# Substitutions in a nanobody against a 14-3-3 domain-containing protein

The target was a 14-3-3 domain-containing protein from Bilateria.

Target sequence: MSTVDKEELVQKAKLAEQSERYDDMAQAMKSVTETGVELSNEERNLLSVAYKNVVGARRSSWRVISSIEQKTEASARKQQLAREYRERVEKELREICYEVLRFK

Starting nanobody, numbered sequentially rather than by an antibody scheme: QLQLVESGGGLVQPGGSLRLSCAASGFTFGDNMMAWVRQPHGKGLEYIATIMEIVSATWYSDSVKGRFTISRDNAKNTLYLQMNSLKPEDTAMYYCAKTYLDDLLYIEIDYKGQGTQVTVSS

Modelled complex:
């Protein structure tokens, strides 16, 4: 029975929330979902808060990088670096969104 | 006025393919998560595929995964469902849906179209 492990993960998620470490919060709550036990309303809310924050952060980063990419047309090297970084952020967004769509 | 108009349904033999389209209007299509849901005769609605507005992230139910592909064309305000390797169990009314994730990460339907019938029969 994994109840003790779940409780520790939920407490870790709460600490991560209080310290604004949302990537840690999301990882902890993802681990809770992987125990296979149906989430309580409190646990579901923590999962939602974590993932809304991590998605929001990547969306914000994406907007900044896209703006830089458009504004650096005079330097092909700088523009290529911005495009590559934007693509990395997009990959992170895709993985996070895929996880969100799989949660029950 | 919000509209979702499905097309492309019909009668097909098992193993066949169909491509459904959904023309959307009356809202900013590219800002919205979309889904295909289906309803077999006399049964409830089943979510079969969703596609997010963000990076076109997708989800599929186990019953269609590997056989169906959801896609979108934001320039044409159109949602698609490519259905391959069709089975009699896929017979249903298919609906295009404008959806969203609620505060608990459940997928909810905001608006559903009138549907297009898909019938898979020998």

All structures and changes in binding were computed, not measured.

## Trial 1: A57->V + Y100->E

My read on A57->V + Y100->E was a gain in predicted affinity over the starting design. Binder A57 had rested against target C97; in a shifted pose, the larger valine met target E90, L93 and R94, plausibly covering more of that helix. Binder position 100 made no stable contact as either tyrosine or glutamate, and binder M52 moved from target C97 and L101 to R59 and L93. Neither substitution could be credited alone, and both entered the running best.

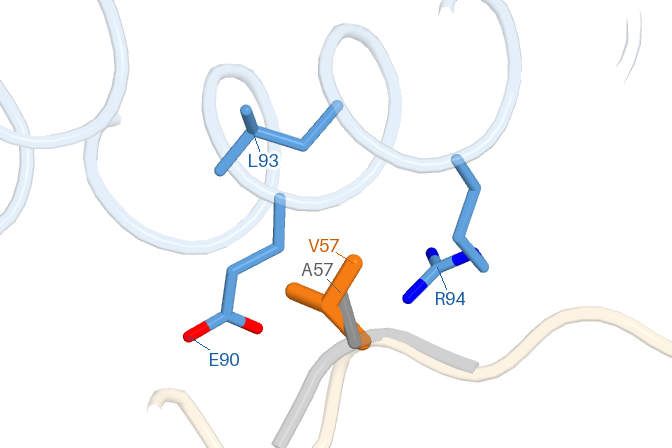
A57->V near target E90, L93 and R94, with the old binder laid onto the new pose (old side chain gray, new orange, target residues blue). Here and below, any dashes link polar atoms that lie close in one sampled model; the text goes by what most predictions agree on, which may be fewer bonds.

## Trial 2: L105->W + Y106->Q

The L105->W + Y106->Q mutant showed diminished predicted binding. Binder L105 had sat among target L47, S48, V100 and F103. Tryptophan kept L47 and F103 and reached R44, but left the other two as the pose moved. Glutamine lost both the packing and the hydrogen bond that binder Y106 had made with target R44. Excess bulk at 105, loss of the ring at 106, or both could have been responsible. Neither was kept.

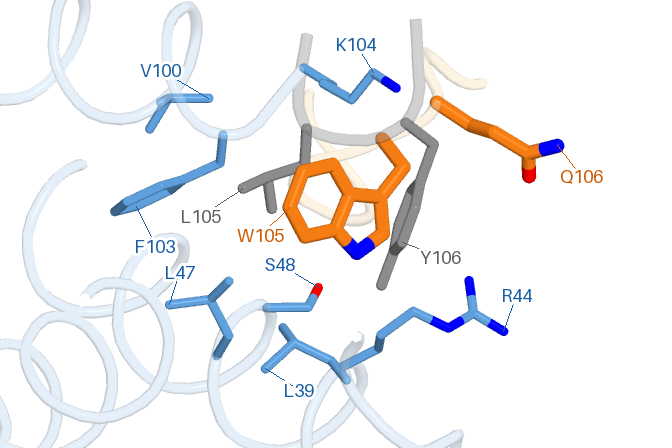
L105->W + Y106->Q with target R44, L47, S48, V100 and F103.

## Trial 3: M52->Q

For M52->Q, the computed result was a gain in binding over the running best. Methionine had touched target R59 and L93, whereas glutamine lay against C97. The binder resettled, its D31 gaining a backbone hydrogen bond with target R59, its I54 reaching L93 and its V55 reaching E90, while its S56 lost two hydrogen bonds. The new amide formed no hydrogen bond with the target, so the benefit may have come from this rearrangement. Q52 was carried forward.

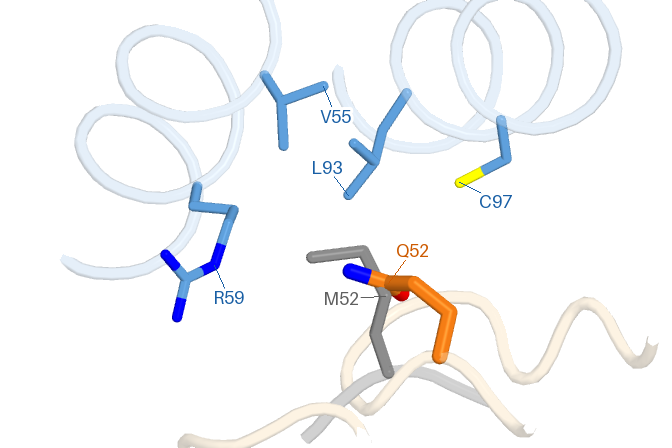
M52->Q with target V55, R59, L93 and C97.

## Trial 4: Q52->M + E53->Y + D102->N

Compared with the running best, Q52->M + E53->Y + D102->N was predicted to enhance affinity. Binder E53 had formed a salt bridge with target R59; tyrosine instead lay against target V55, R59 and C97. An aromatic ring can cover both nonpolar side chains and the flat face of an arginine, which may have suited this patch. The restored methionine touched target C97, V100 and L101.

Binder N102 made a backbone hydrogen bond with target S48 but lacked the aspartate's contact with K52. Elsewhere, binder D31 gained salt bridges with target R59 and R63. All three substitutions were carried forward, their separate contributions unresolved.

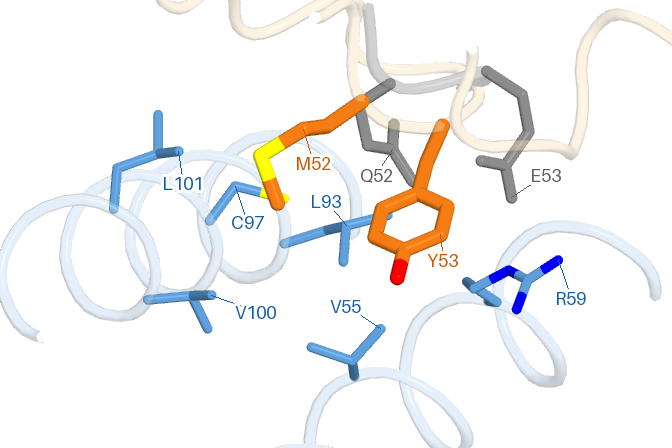
Q52->M + E53->Y with target V55, R59, C97, V100 and L101.

## Trial 5: Y53->D + V57->P + L101->I

The Y53->D + V57->P + L101->I variant was expected to bind far less tightly than the running best. Aspartate paired with target R59 but gave up the ring's contacts with target V55 and C97. Proline retained target R94 and C97 but lost Y98. Binder L101 had engaged target K52 and V100, whereas isoleucine only grazed V100. Thinner packing at all three sites was a plausible cause, and the variant was dropped.

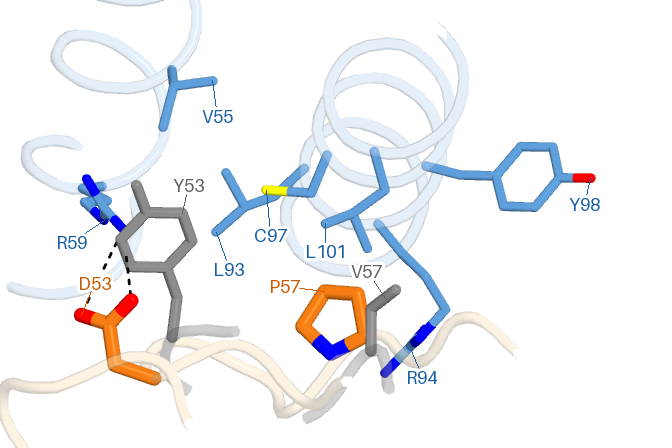
Y53->D + V57->P with target V55, R59, R94, C97 and Y98.

## Trial 6: L104->F

I read L104->F as making no real difference to predicted affinity. Like leucine, phenylalanine lay against target N41, R44 and N45 and kept the backbone hydrogen bond with R44. This polar stretch of helix apparently accommodated either large hydrophobic side chain. The running best retained leucine.

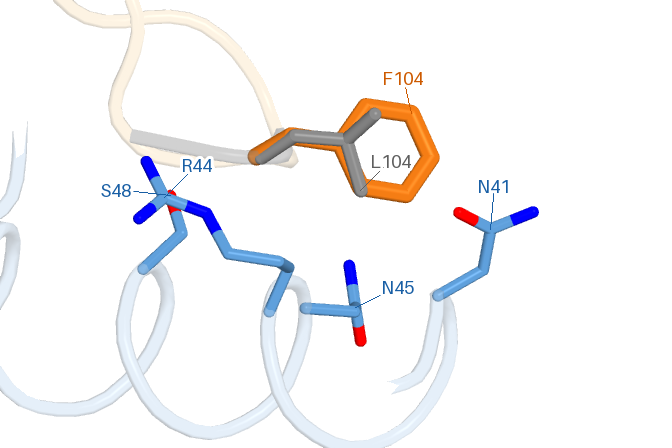
L104->F with target N41, R44, N45 and S48.

## Trial 7: Y53->I + Y106->D

In the Y53->I + Y106->D mutant, modelled binding was greatly diminished. Isoleucine touched target R59 but missed target V55 and C97, suggesting that hydrophobicity without the ring's reach was insufficient. Binder Y106 had leaned on target R44, and aspartate found no lasting contact despite its complementary charge. Either loss could have dominated, and neither substitution was kept.

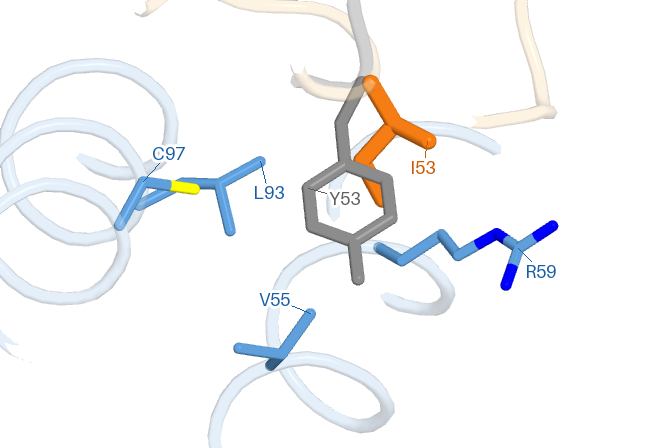
Y53->I with target V55, R59, L93 and C97.

## Trial 8: N102->D + L104->S + L105->G

For N102->D + L104->S + L105->G, the computed result was a large loss of binding relative to the running best. Binder position 102 kept its backbone hydrogen bond with target S48. Serine merely brushed target R44 and S48, where leucine had covered N41, R44 and N45. Glycine gave up all of binder L105's packing against target L47, S48, Y51 and F103, and both positions lost their backbone hydrogen bonds with R44. Removing the adjacent leucines seemed the likeliest cause, and the variant was set aside.

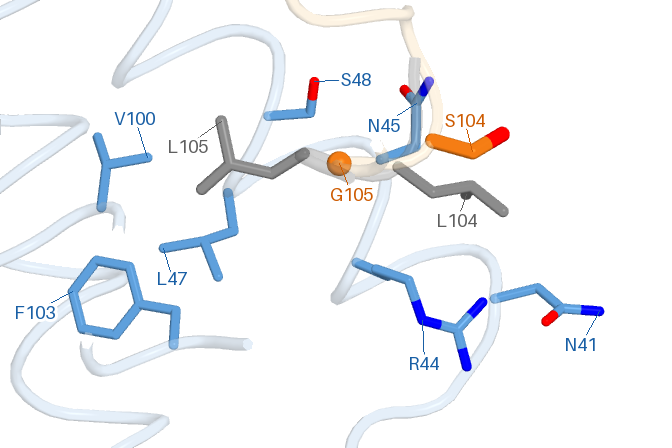
L104->S + L105->G with target N41, R44, N45, L47, S48 and F103.

## Trial 9: Y53->D

Y53->D alone was predicted to reduce affinity sharply against the running best. Aspartate again traded the ring's packing on target V55, R59 and C97 for a salt bridge with R59. The pose changed, and binder D31 lost its links to target R59 and R63. This isolated position 53: a charge pair did not make up for tyrosine, perhaps because the ring also supported a pose that let D31 reach both arginines. Y53 stayed.

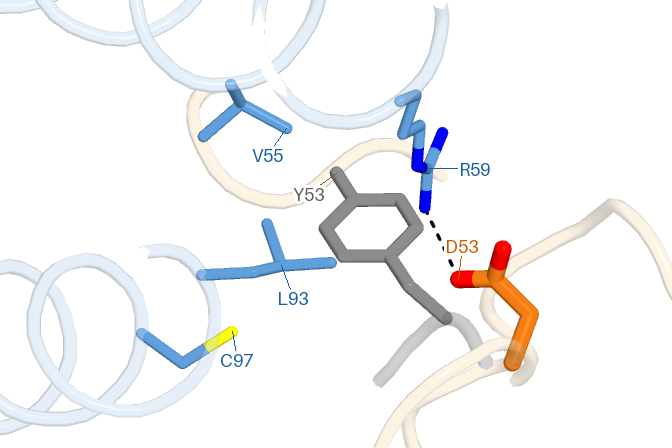
Y53->D with target V55, R59, L93 and C97.

## Trial 10: T58->Y + D103->S

The T58->Y + D103->S variant was expected to bind much less tightly than the running best. Binder position 58 only skimmed target L101 before and after. Serine kept the backbone hydrogen bond with target N45 but lost the aspartate's salt bridge with K52, and binder M52 slipped off target V100. These modest changes did not clearly explain so large a drop or show which substitution caused it. Both were discarded.

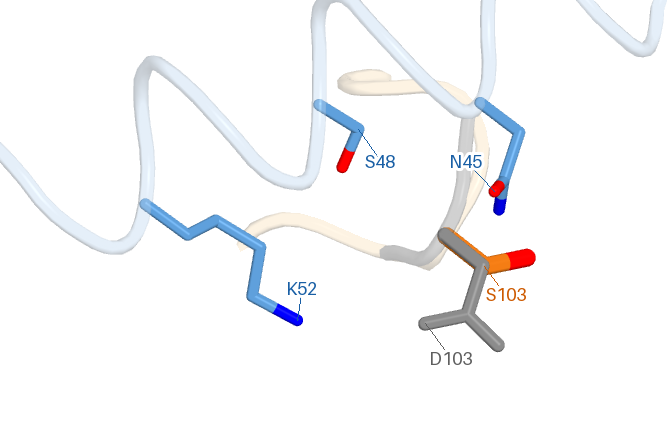
D103->S with target N45, S48 and K52.

## Trial 11: Y53->E + I54->F + L104->S

My read on Y53->E + I54->F + L104->S was a large loss in predicted affinity. In the running best, binder Y53 had covered target V55, R59 and C97, binder I54 had touched W62, and binder L104 had met N41, R44 and N45. The variant could not be placed reliably on the target, leaving no new contacts to interpret. Disturbing separate patches at once may have been too much, and the running best stood.

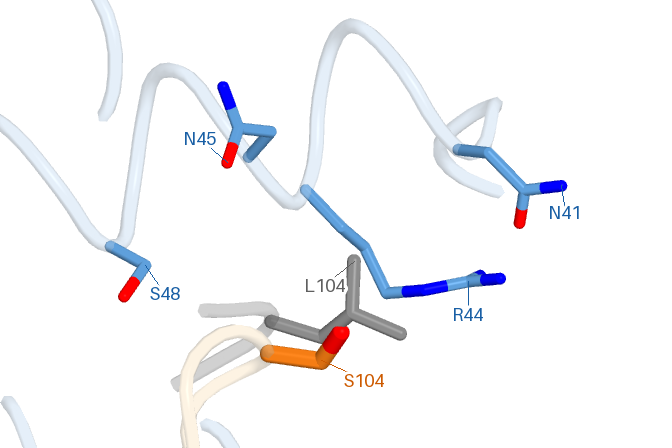
L104->S with target N41, R44, N45 and S48.

## Trial 12: N102->L + D103->Q

The N102->L + D103->Q mutant had severely diminished predicted binding. Leucine exchanged a backbone hydrogen bond with target S48 for packing against S48, Y51 and V100. Glutamine held neither of the aspartate's links to target N45 and K52. As the pose moved, binder D31 lost its salt bridge with target R59, and binder M52 left target V100 and L101. The added nonpolar contact apparently could not offset these wider losses, and the pair was not kept.

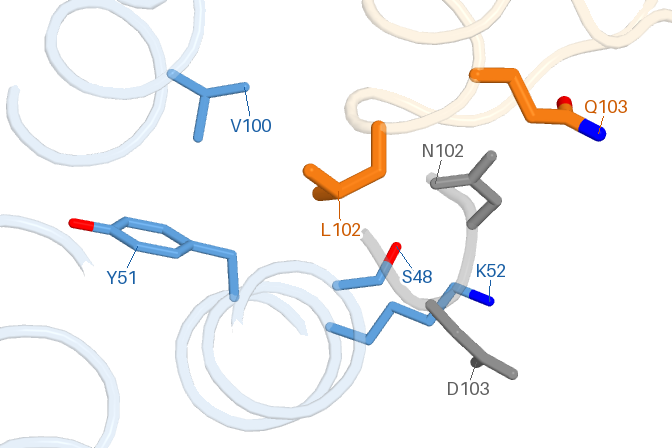
N102->L + D103->Q with target S48, Y51, K52 and V100, the old binder laid onto the new pose.

## Trial 13: D31->W + L101->W

Computed binding for D31->W + L101->W fell far below that of the running best. Binder W31 lay against target W62 and R63 and kept the backbone hydrogen bond with R59, but forfeited the salt bridges with both arginines. Binder W101 still touched target V100 but lost leucine's packing and backbone hydrogen bond with K52. The extra aromatic surface seemed a poor exchange for those interactions. Neither substitution was carried forward.

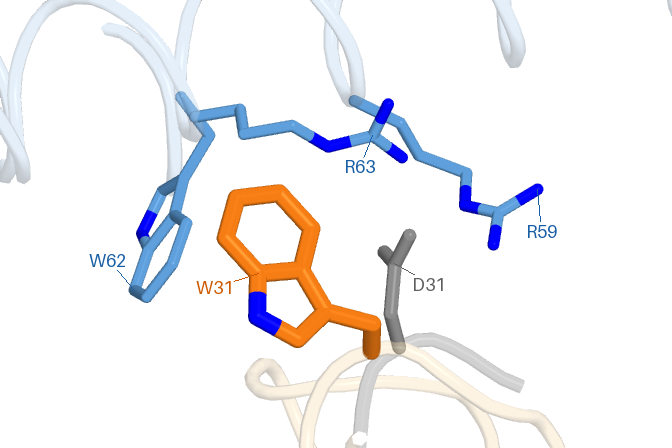
D31->W with target R59, W62 and R63.

## Trial 14: V55->L + L105->T

Relative to the running best, V55->L + L105->T was predicted to reduce affinity greatly. Leucine at binder position 55 met target E90, L93 and R94, just as valine had. Threonine at 105 touched only target R44 in an altered pose, losing the packing against L47, S48, Y51 and F103 and both backbone hydrogen bonds. The contacts pointed to the short, polar threonine, although it was not tested alone. The running best was unchanged.

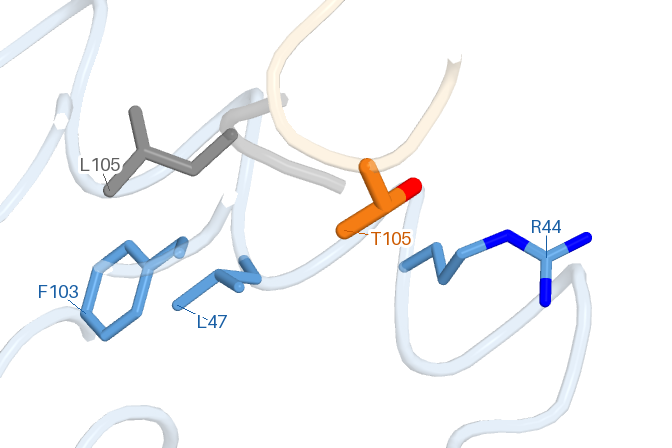
L105->T with target R44, L47 and F103, the old binder laid onto the new pose.

## Trial 15: I54->H + V55->N

The I54->H + V55->N variant was expected to bind far more weakly than the running best. Binder I54 had rested on target W62, and binder V55 on target E90, L93 and R94. No dependable pose emerged for the variant, so the explanation remained tentative: polar side chains may have been poorly suited to covering tryptophan, leucine and the aliphatic stems of charged residues. Both substitutions were dropped.

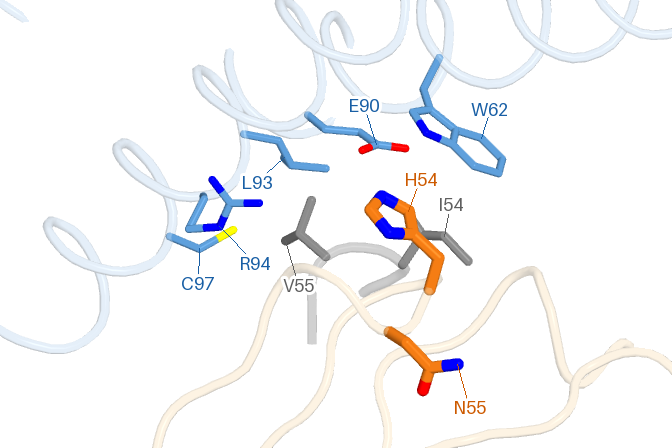
I54->H + V55->N with target W62, E90, L93 and R94.

## Trial 16: D103->H

I read D103->H as leaving predicted affinity about the same. Histidine lost the salt bridge with target K52, kept the backbone hydrogen bond with N45 and added one with S48. The salt bridge therefore appeared dispensable here, possibly because the new bond compensated. The running best retained aspartate.

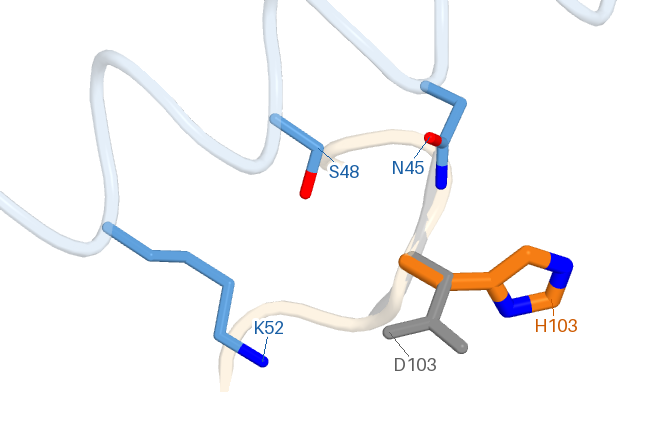
D103->H with target N45, S48 and K52.

## Final design: E53->Y + A57->V + Y100->E + D102->N

The overall best came from trial 4 and was predicted to bind far better than the starting design. It carried four substitutions, position 52 having returned to methionine.

Final sequence: QLQLVESGGGLVQPGGSLRLSCAASGFTFGDNMMAWVRQPHGKGLEYIATIMYIVSVTWYSDSVKGRFTISRDNAKNTLYLQMNSLKPEDTAMYYCAKTELNDLLYIEIDYKGQGTQVTVSS

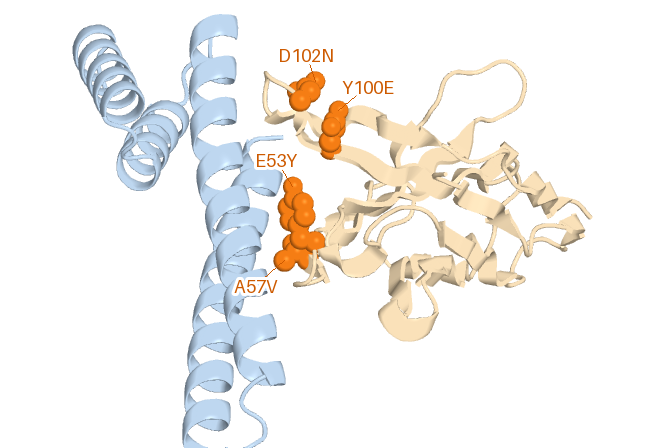
The whole final complex, with the target pale blue, the binder pale orange and side chains that differ from the start as orange spheres.

## What this target wants from a binder

The predictions favored hydrophobic packing from two binder segments. In the first, tyrosine at 53 spanned target V55, R59 and C97, and its advantage over aspartate was large even in isolation. Around it, the favored binder placed M52 against target C97, V100 and L101, I54 against W62, and valines at 55 and 57 along the target helix from E90 to Y98. Position 52 seemed adaptable, since glutamine had improved an earlier design.

In the second segment, the predictions favored leucine at binder 105 against target L47, S48, Y51 and F103, leucine or phenylalanine at 104, tyrosine at 106 beside target R44, and leucine at 101 beside target K52 and V100. Backbone hydrogen bonds accompanied this packing, with asparagine at 102 and either aspartate or histidine at 103. Outside both segments, acidic binder D31 paired with target R59 and R63.

The predictions disfavored trading the ring at 53 for a short acid, even when a salt bridge resulted. On the less direct evidence of combined substitutions, they also disfavored small or polar residues at 104 to 106, polar residues at 54 and 55, and tryptophan at 31, 101 or 105.